# Editing an antibody against a TrkA C-terminal domain

An arginine near the end of the target chain lay amid residues from both antibody chains, offering a long stem for packing and a charged tip for pairing. The target was a TrkA C-terminal domain-containing protein from Phascolarctobacterium succinatutens, possibly a single domain of it, and the binder was an antibody Fv.

Target sequence: LLEGAQAEALEIIVGAGSYVDGMARKDMDLPPECLLCAIVRDNEAYIPNGNTVLHANDRVILFIKSEFSKKAVPLFEGRGE

Starting design: VH: EVQLVESGGVLVKPGGSLKLSCAASGFTFSKYAMSWVRQTPEKRLEWVATIETDGDKTYYTDDVKGRFTVSRDNARNNLFLQMSHLRSEDTGIYYCSRYGKHNVFEFWGRGTTLTVSS VL: DIQMTQSPTSLSVSVGETVTITCRISENLFGGLAWYQQKEGKSPQLLVYATKKLADGVPSRFSGSGSGTQYSLKINSLQSEDFGNYYCQHDYLGTLTFGGGTKVEIK

Folding the sequences together gives this model.
Amino acid sequence: LLEGAQAEALEIIVGAGSYVDGMARKDMDLPPECLLCAIVRDNEAYIPNGNTVLHANDRVILFIKSEFSKKAVPLFEGRGE
Amino acid sequence: EVQLVESGGVLVKPGGSLKLSCAASGFTFSKYAMSWVRQTPEKRLEWVATIETDGDKTYYTDDVKGRFTVSRDNARNNLFLQMSHLRSEDTGIYYCSRYGKHNVFEFWGRGTTLTVSS
Amino acid sequence: DIQMTQSPTSLSVSVGETVTITCRISENLFGGLAWYQQKEGKSPQLLVYATKKLADGVPSRFSGSGSGTQYSLKINSLQSEDFGNYYCQHDYLGTLTFGGGTKVEIK
Repeated sequence: LLEGAQAEALEIIVGAGSYVDGMARKDMDLPPECLLCAIVRDNEAYIPNGNTVLHANDRVILFIKSEFSKKAVPLFEGRGE
Repeated sequence: EVQLVESGGVLVKPGGSLKLSCAASGFTFSKYAMSWVRQTPEKRLEWVATIETDGDKTYYTDDVKGRFTVSRDNARNNLFLQMSHLRSEDTGIYYCSRYGKHNVFEFWGRGTTLTVSS
Repeated sequence: DIQMTQSPTSLSVSVGETVTITCRISENLFGGLAWYQQKEGKSPQLLVYATKKLADGVPSRFSGSGSGTQYSLKINSLQSEDFGNYYCQHDYLGTLTFGGGTKVEIK
């Protein structure tokens, strides 16, 4: 009876200089169980597609299996602008 | 037009201390994380340290934790690496680099050579 | 700990030949891989980021590819200025790691 998977919805602010900063969704090498559900930019929510480019300070909503969050979350965190 | 110029590398005995400097120009220094990367005599590249834009977060490779301190002066566009308890394994060319988008070292300085030898 | 193994360690090639350098990684990676070139007596320079994107000013004879545990840098029709050392690099969980390097030298 176990689905076995725990999943979580995360809100992350895209860090300046992060892996995803300036990158189109289709070009991102994300874990397969990581879904970019929404972007909040300038107080408006958008549903991304493959051509959508993330920018620093975007608020993104990820849906991800918990086992992959350790590898995925750092891709959105920046160490600078 | 990005320029990074390292200085301060000299011959030092094991156990010694030294501070490296990197002068940056051609970009808004305070907007970028900065890194030190070294190259061993065997030509291996090793990341040493990274400092975030305002200096409040620093990261180090395990080998140098507790011995090296990275710091920056945003008003004067300088990056520093304070090194202590130097070992022969610290010998190499030390590069200052602008840490860029996609977790890469976008621009590299000319390097300054540190030799740790008896 | 992640291991990154470049192969070959060295190549002797002639101008005009096509070169492939491989970087193998002990675990599946995410977030792409970078390649650097270091010419004799010079500092390293970024060639490729995000696995396949060329840095500004890099000639189109260079290309990157790969995913998961295996990545490649290809140089089509190598030119005399392409001799030197090549390094792969990745950020794995906050630790920045380089491959051991590949020396490309004239035959």

All structures and changes in binding were computed by a model that scored predicted interfaces; none was measured. H: and L: mark the antibody's heavy and light chains, target residues carry no prefix, and numbering is sequential along each chain. Each mutant was made from and compared with the template, the best design up to that point.

## 1. H:Y59R + L:F30G + L:G31S

H:Y59 in CDR-H2 rested against the arginine, R79. In CDR-L1, L:F30 covered D29, L30, P31, P32 and K71, while L:G31 formed a main-chain hydrogen bond with D29. The mutant ranked lower. It could not be placed reliably on the target. Removing the phenyl ring, putting a positive charge near R79 or crowding D29 could each have contributed.

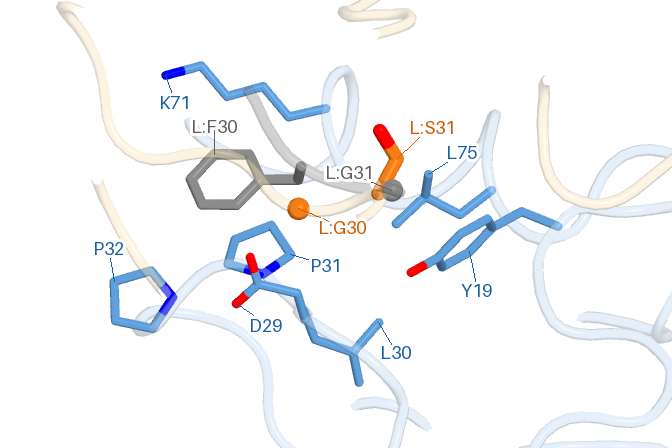
L:F30G + L:G31S near target D29, P31 and K71, with old side chains gray, new ones orange and target residues blue. Here and below, any dashes link polar atoms that lie close in one sampled model; the discussion ignores those that don't recur across predictions.

## 2. L:G32A

L:G32, also in CDR-L1, only grazed Y19 and D29. The predicted effect of alanine was strongly negative, and the binding position became uncertain. That one methyl group cost so much suggested either very little room or a backbone shape that favored glycine.

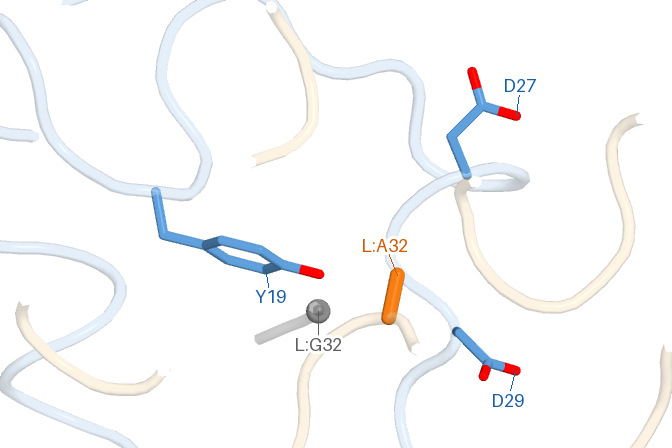
L:G32A with target Y19, D27 and D29.

## 3. H:T53N + L:N28D + L:G31L

H:T53 in CDR-H2 brushed E81, L:N28 in CDR-L1 brushed K71, and L:G31 bonded to the D29 backbone. This combination was inferior by the score. No dependable complex emerged. Leucine may have obstructed the approach to D29, although the accompanying edits left the cause open.

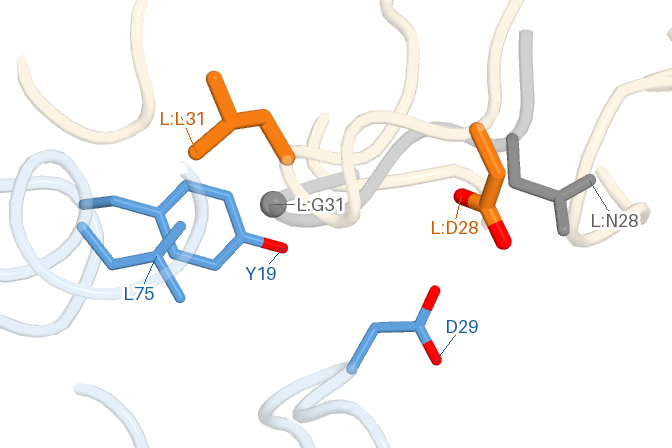
L:G31L + L:N28D with target Y19, D29 and L75.

## 4. H:Y99F

H:Y99 in CDR-H3 lay against R79. Removing its hydroxyl left the ranking essentially unchanged, and the template was retained. Phenylalanine made the same contact, so the hydroxyl appeared dispensable.

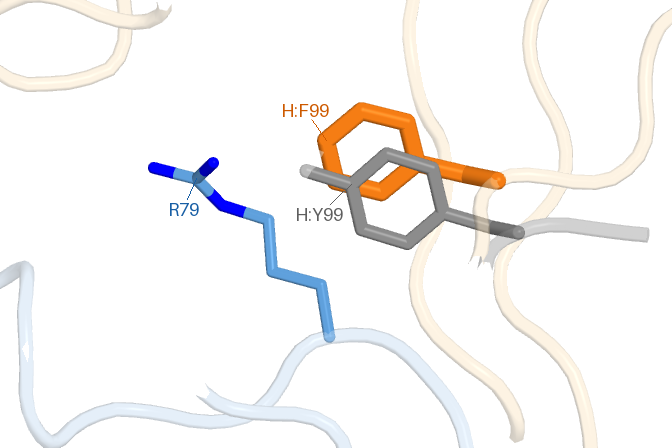
H:Y99F beside target R79.

## 5. H:T53I + L:L96F

H:T53 had marginal contact with E81, as did L:L96 of CDR-L3 with R79. The predicted effect was neutral. The isoleucine skimmed R79 and G80, the phenylalanine skimmed R79, and the L:D91 salt bridge to R79 disappeared. Neither larger side chain seemed to find much surface to cover.

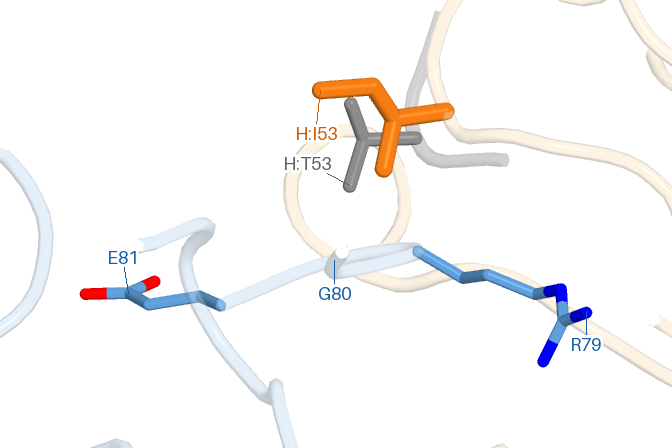
H:T53I with target R79, G80 and E81.

## 6. L:G31M

Here L:G31, the backbone partner of D29, was changed alone. Methionine was predicted to impair binding. The model found no trustworthy arrangement, suggesting that even a flexible side chain disturbed the close approach of the two backbones.

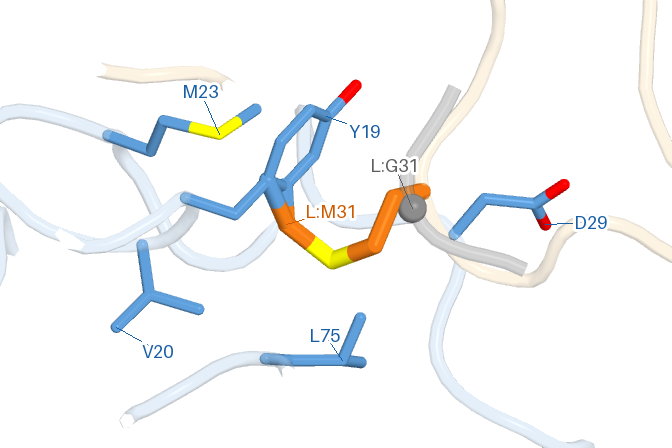
L:G31M among target Y19, V20, M23, D29 and L75.

## 7. H:Y59P + L:G31S + L:G32I

These edits replaced the tyrosine against R79 and both glycines beside D29. The mutant ranked below the template, and its placement was unresolved. Losing the glycines was a plausible cause, though proline also removed an aromatic contact and could have distorted CDR-H2.

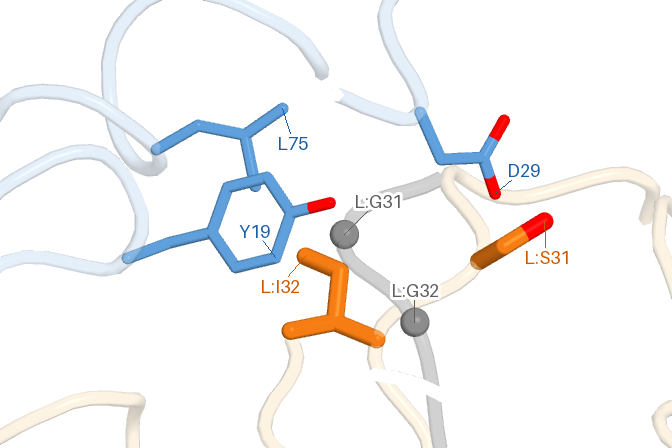
L:G31S + L:G32I laid onto the template's pose, with target Y19, D29 and L75.

## 8. H:N103A + L:F30Y + L:Y92F

H:N103 in CDR-H3 lightly touched G17 and Y19, L:F30 covered D29 through P32 and K71, and L:Y92 in CDR-L3 just reached K71. The score was about level, so none of the edits was kept. H:A103 had no lasting contact, L:Y30 preserved the broad aromatic contact, and L:F92 settled against K71. These conservative ring exchanges appeared to be tolerated.

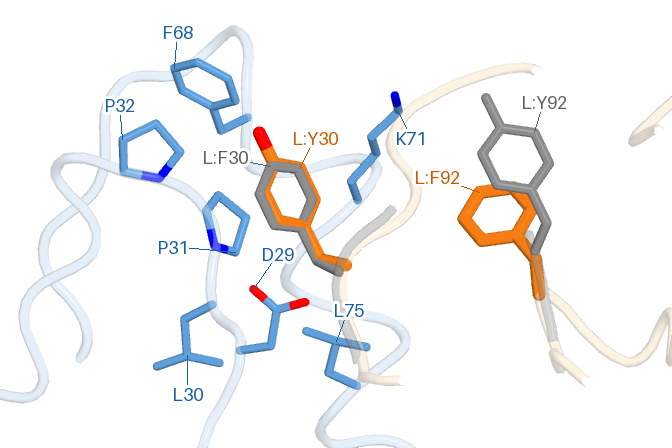
L:F30Y + L:Y92F with target D29 through P32, F68 and K71.

## 9. L:E27S + L:G32D

L:E27 in CDR-L1 formed a salt bridge with K71, and L:G32 sat at the edge of Y19 and D29. The mutant was far inferior by the score. It yielded no credible binding geometry. Serine could not supply the ion pair, while aspartate probably brought both bulk and a repelling charge close to D29.

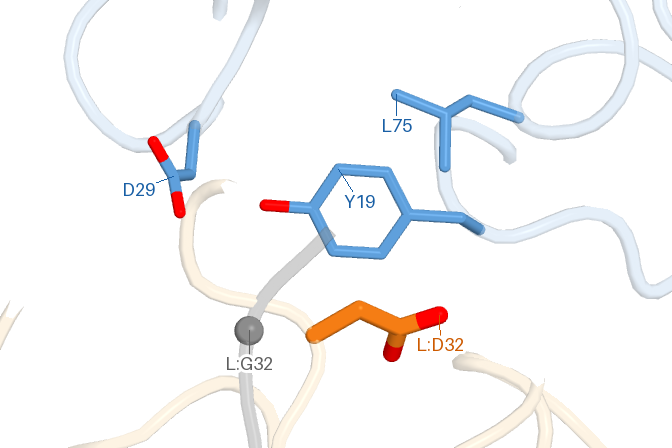
L:G32D laid onto the template's pose, with target Y19, D29 and L75.

## 10. H:Y32E + H:Y99I + L:Y92F

H:Y32 in CDR-H1 grazed E81, H:Y99 leaned on R79, and L:Y92 grazed K71. Predicted binding hardly moved. H:E32 had no stable partner, H:I99 still packed against R79, and L:F92 remained marginal. H:E52 gained a salt bridge to R79, and H:Y59 bonded to the R79 backbone and contacted G80, but the L:E27 and L:D91 salt bridges vanished. Gains and losses may have cancelled, and position H:99 apparently did not require a ring.

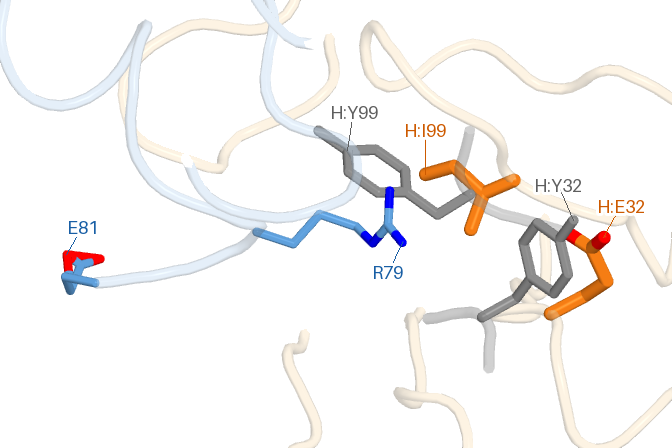
H:Y99I + H:Y32E with target R79 and E81.

## 11. H:I51M + H:E52D + H:K101H

In CDR-H2, H:I51 made no persistent contact and H:E52 skimmed G78 and R79. H:K101 in CDR-H3 lay against G17 and D21, forming a salt bridge with the latter. The mutant ranked alongside the template. Neither new CDR-H2 residue engaged the target, and H:H101 kept only G17. The hydrogen bond from H:H102 to Y19 and the L:E27 salt bridge also went. The contacts did not explain why these losses cost so little.

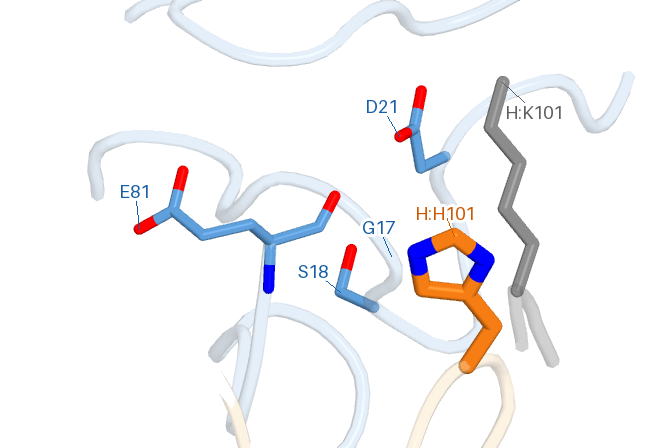
H:K101H with target G17, S18, D21 and E81.

## 12. H:E52I

H:E52 had only glancing contact with G78 and R79. Isoleucine made no appreciable difference to the score, and the starting design remained the template. H:I52 packed against R79 while H:H102 lost its packing on Y19, possibly an even trade.

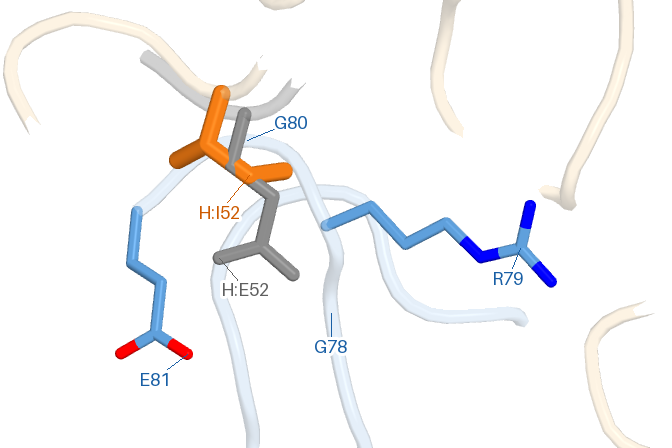
H:E52I beside target G78 through E81.

## 13. H:F105L + L:Y92F

H:F105 in CDR-H3 had no regular contact with the target, and L:Y92 was at the fringe of K71. The pair was predicted to improve binding and became the template. H:L105 remained out of contact, while L:F92 lay against K71. H:Y32 gained packing on E81 and L:G31 a further hydrogen bond to D29, although H:K101 lost its salt bridge to D21. L:Y92F had already appeared in neutral mutants, so an indirect adjustment of CDR-H3 by leucine may have helped, but neither edit was tested alone.

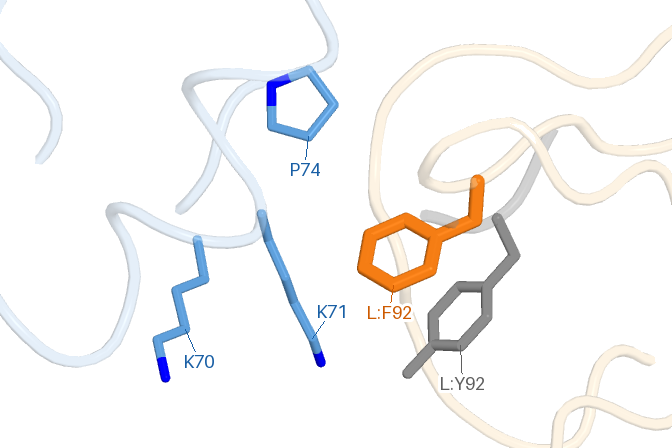
L:Y92F with target K70, K71 and P74.

## 14. L:L93G

L:L93 in CDR-L3 rested on P74. With glycine there, the mutant was superior by the score, and the edit was carried forward. L:G93 only brushed P74 and R79. The contacts alone did not account for the gain; removing bulk may have let the loop settle more comfortably.

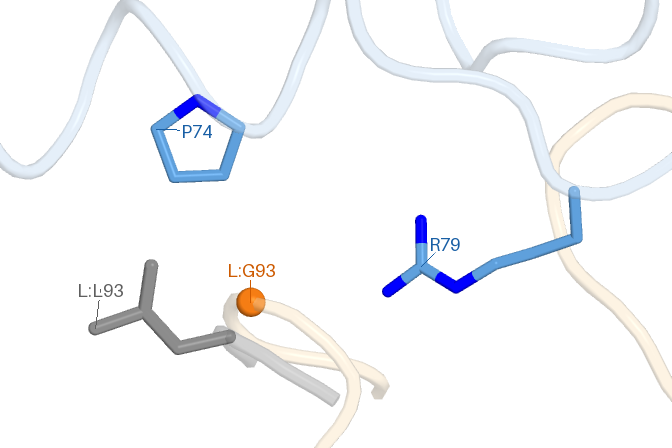
L:L93G near target P74 and R79.

## 15. H:Y32K + L:G31Q + L:K52N

H:Y32 now packed against E81, L:G31 was hydrogen-bonded to D29 through its backbone, and L:K52 in CDR-L2 had no consistent partner. The predicted effect was negative, and the edits were discarded. H:K32 kept the E81 contact and added a bond to its backbone, while L:N52 stayed unengaged. L:Q31 touched L75 but gave up the D29 bonds, a likely cost given the other replacements of this glycine.

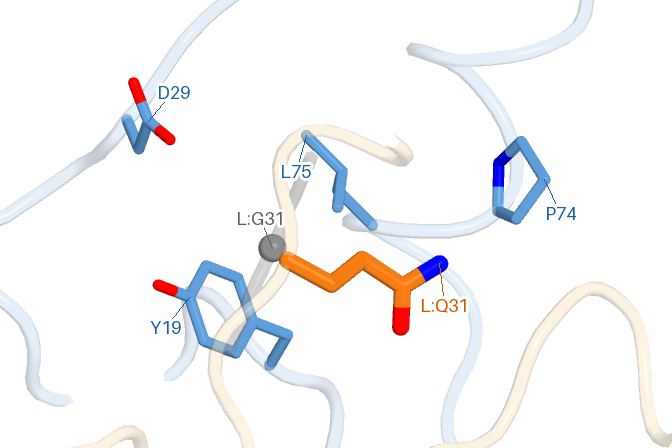
L:G31Q with target Y19, D29, P74 and L75.

## 16. H:H102N + H:N103A + L:F30Y

In this template, H:H102 of CDR-H3 hydrogen-bonded to the backbone of G17, S18 and Y19 and packed on Y19. H:N103 bonded to the backbone of G17, E77 and R79, and L:F30 covered its usual patch plus F68. The mutant ranked higher and was adopted.

H:N102 bonded to the backbone of S18, Y19 and D21 while still resting on Y19, and H:A103 retained only the main-chain bond to G17. L:Y30 kept the aromatic contacts, and L:G32 gained a backbone hydrogen bond to D29. Asparagine's compact amide may have suited the exposed loop backbone. The other edits had been part of a neutral mutant, but on a different template, so the gain could not be assigned to H:H102N alone.

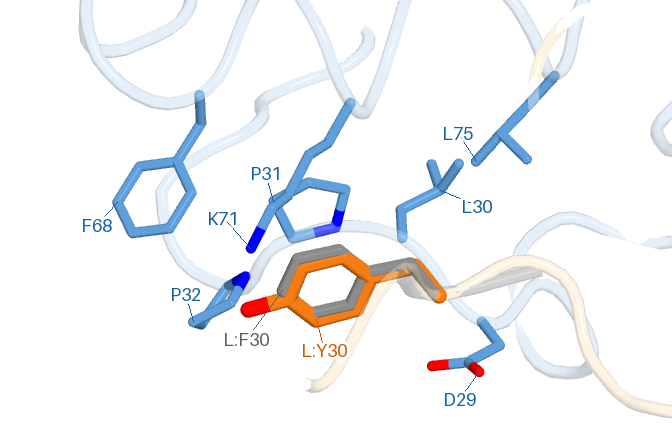
L:F30Y with target D29 through P32, F68, K71 and L75.

## The final design and what the predictions favored

The best design carried H:H102N + H:N103A + H:F105L + L:F30Y + L:Y92F + L:L93G. It ranked far above the start, and its interface was predicted with confidence.

Final design: VH: EVQLVESGGVLVKPGGSLKLSCAASGFTFSKYAMSWVRQTPEKRLEWVATIETDGDKTYYTDDVKGRFTVSRDNARNNLFLQMSHLRSEDTGIYYCSRYGKNAVLEFWGRGTTLTVSS VL: DIQMTQSPTSLSVSVGETVTITCRISENLYGGLAWYQQKEGKSPQLLVYATKKLADGVPSRFSGSGSGTQYSLKINSLQSEDFGNYYCQHDFGGTLTFGGGTKVEIK

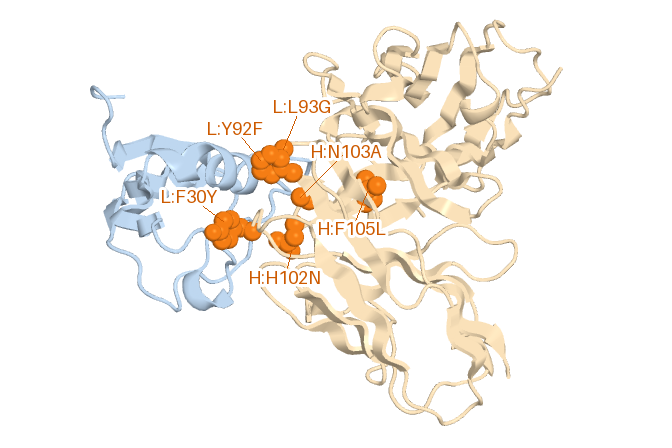
The final complex, with the target pale blue, the binder pale orange and side chains differing from the start as orange spheres.

Around D29, the predictions favored glycine at L:31 and L:32, whose backbones bonded to the target. Every mutant replacing either ranked lower, making side chains here the clearest thing to avoid. Next door, L:30 suited an aromatic ring, phenylalanine or tyrosine, spread across D29 through P32, F68 and K71. The helical surface at K71 and P74 accommodated phenylalanine at L:92, with glycine preferred over leucine at L:93.

R79 was held by H:A33 and a hydrophobic side chain at H:99, aromatic or aliphatic, while H:K31 and H:Y32 covered the target's C-terminus. Acidic L:D91 and L:E27 paired with R79 and K71, although some mutants lost these salt bridges without a net penalty. Extra hydrophobicity at H:52, H:53 or L:96 brought no evident benefit.

Along G17 through D21, the favored combination was asparagine at H:102 and alanine at H:103, with leucine at H:105 away from the interface, though their separate contributions were unresolved. Overall, the predictions favored close backbone hydrogen bonding to the target's loops, supported by aromatic packing, with no added bulk beside D29.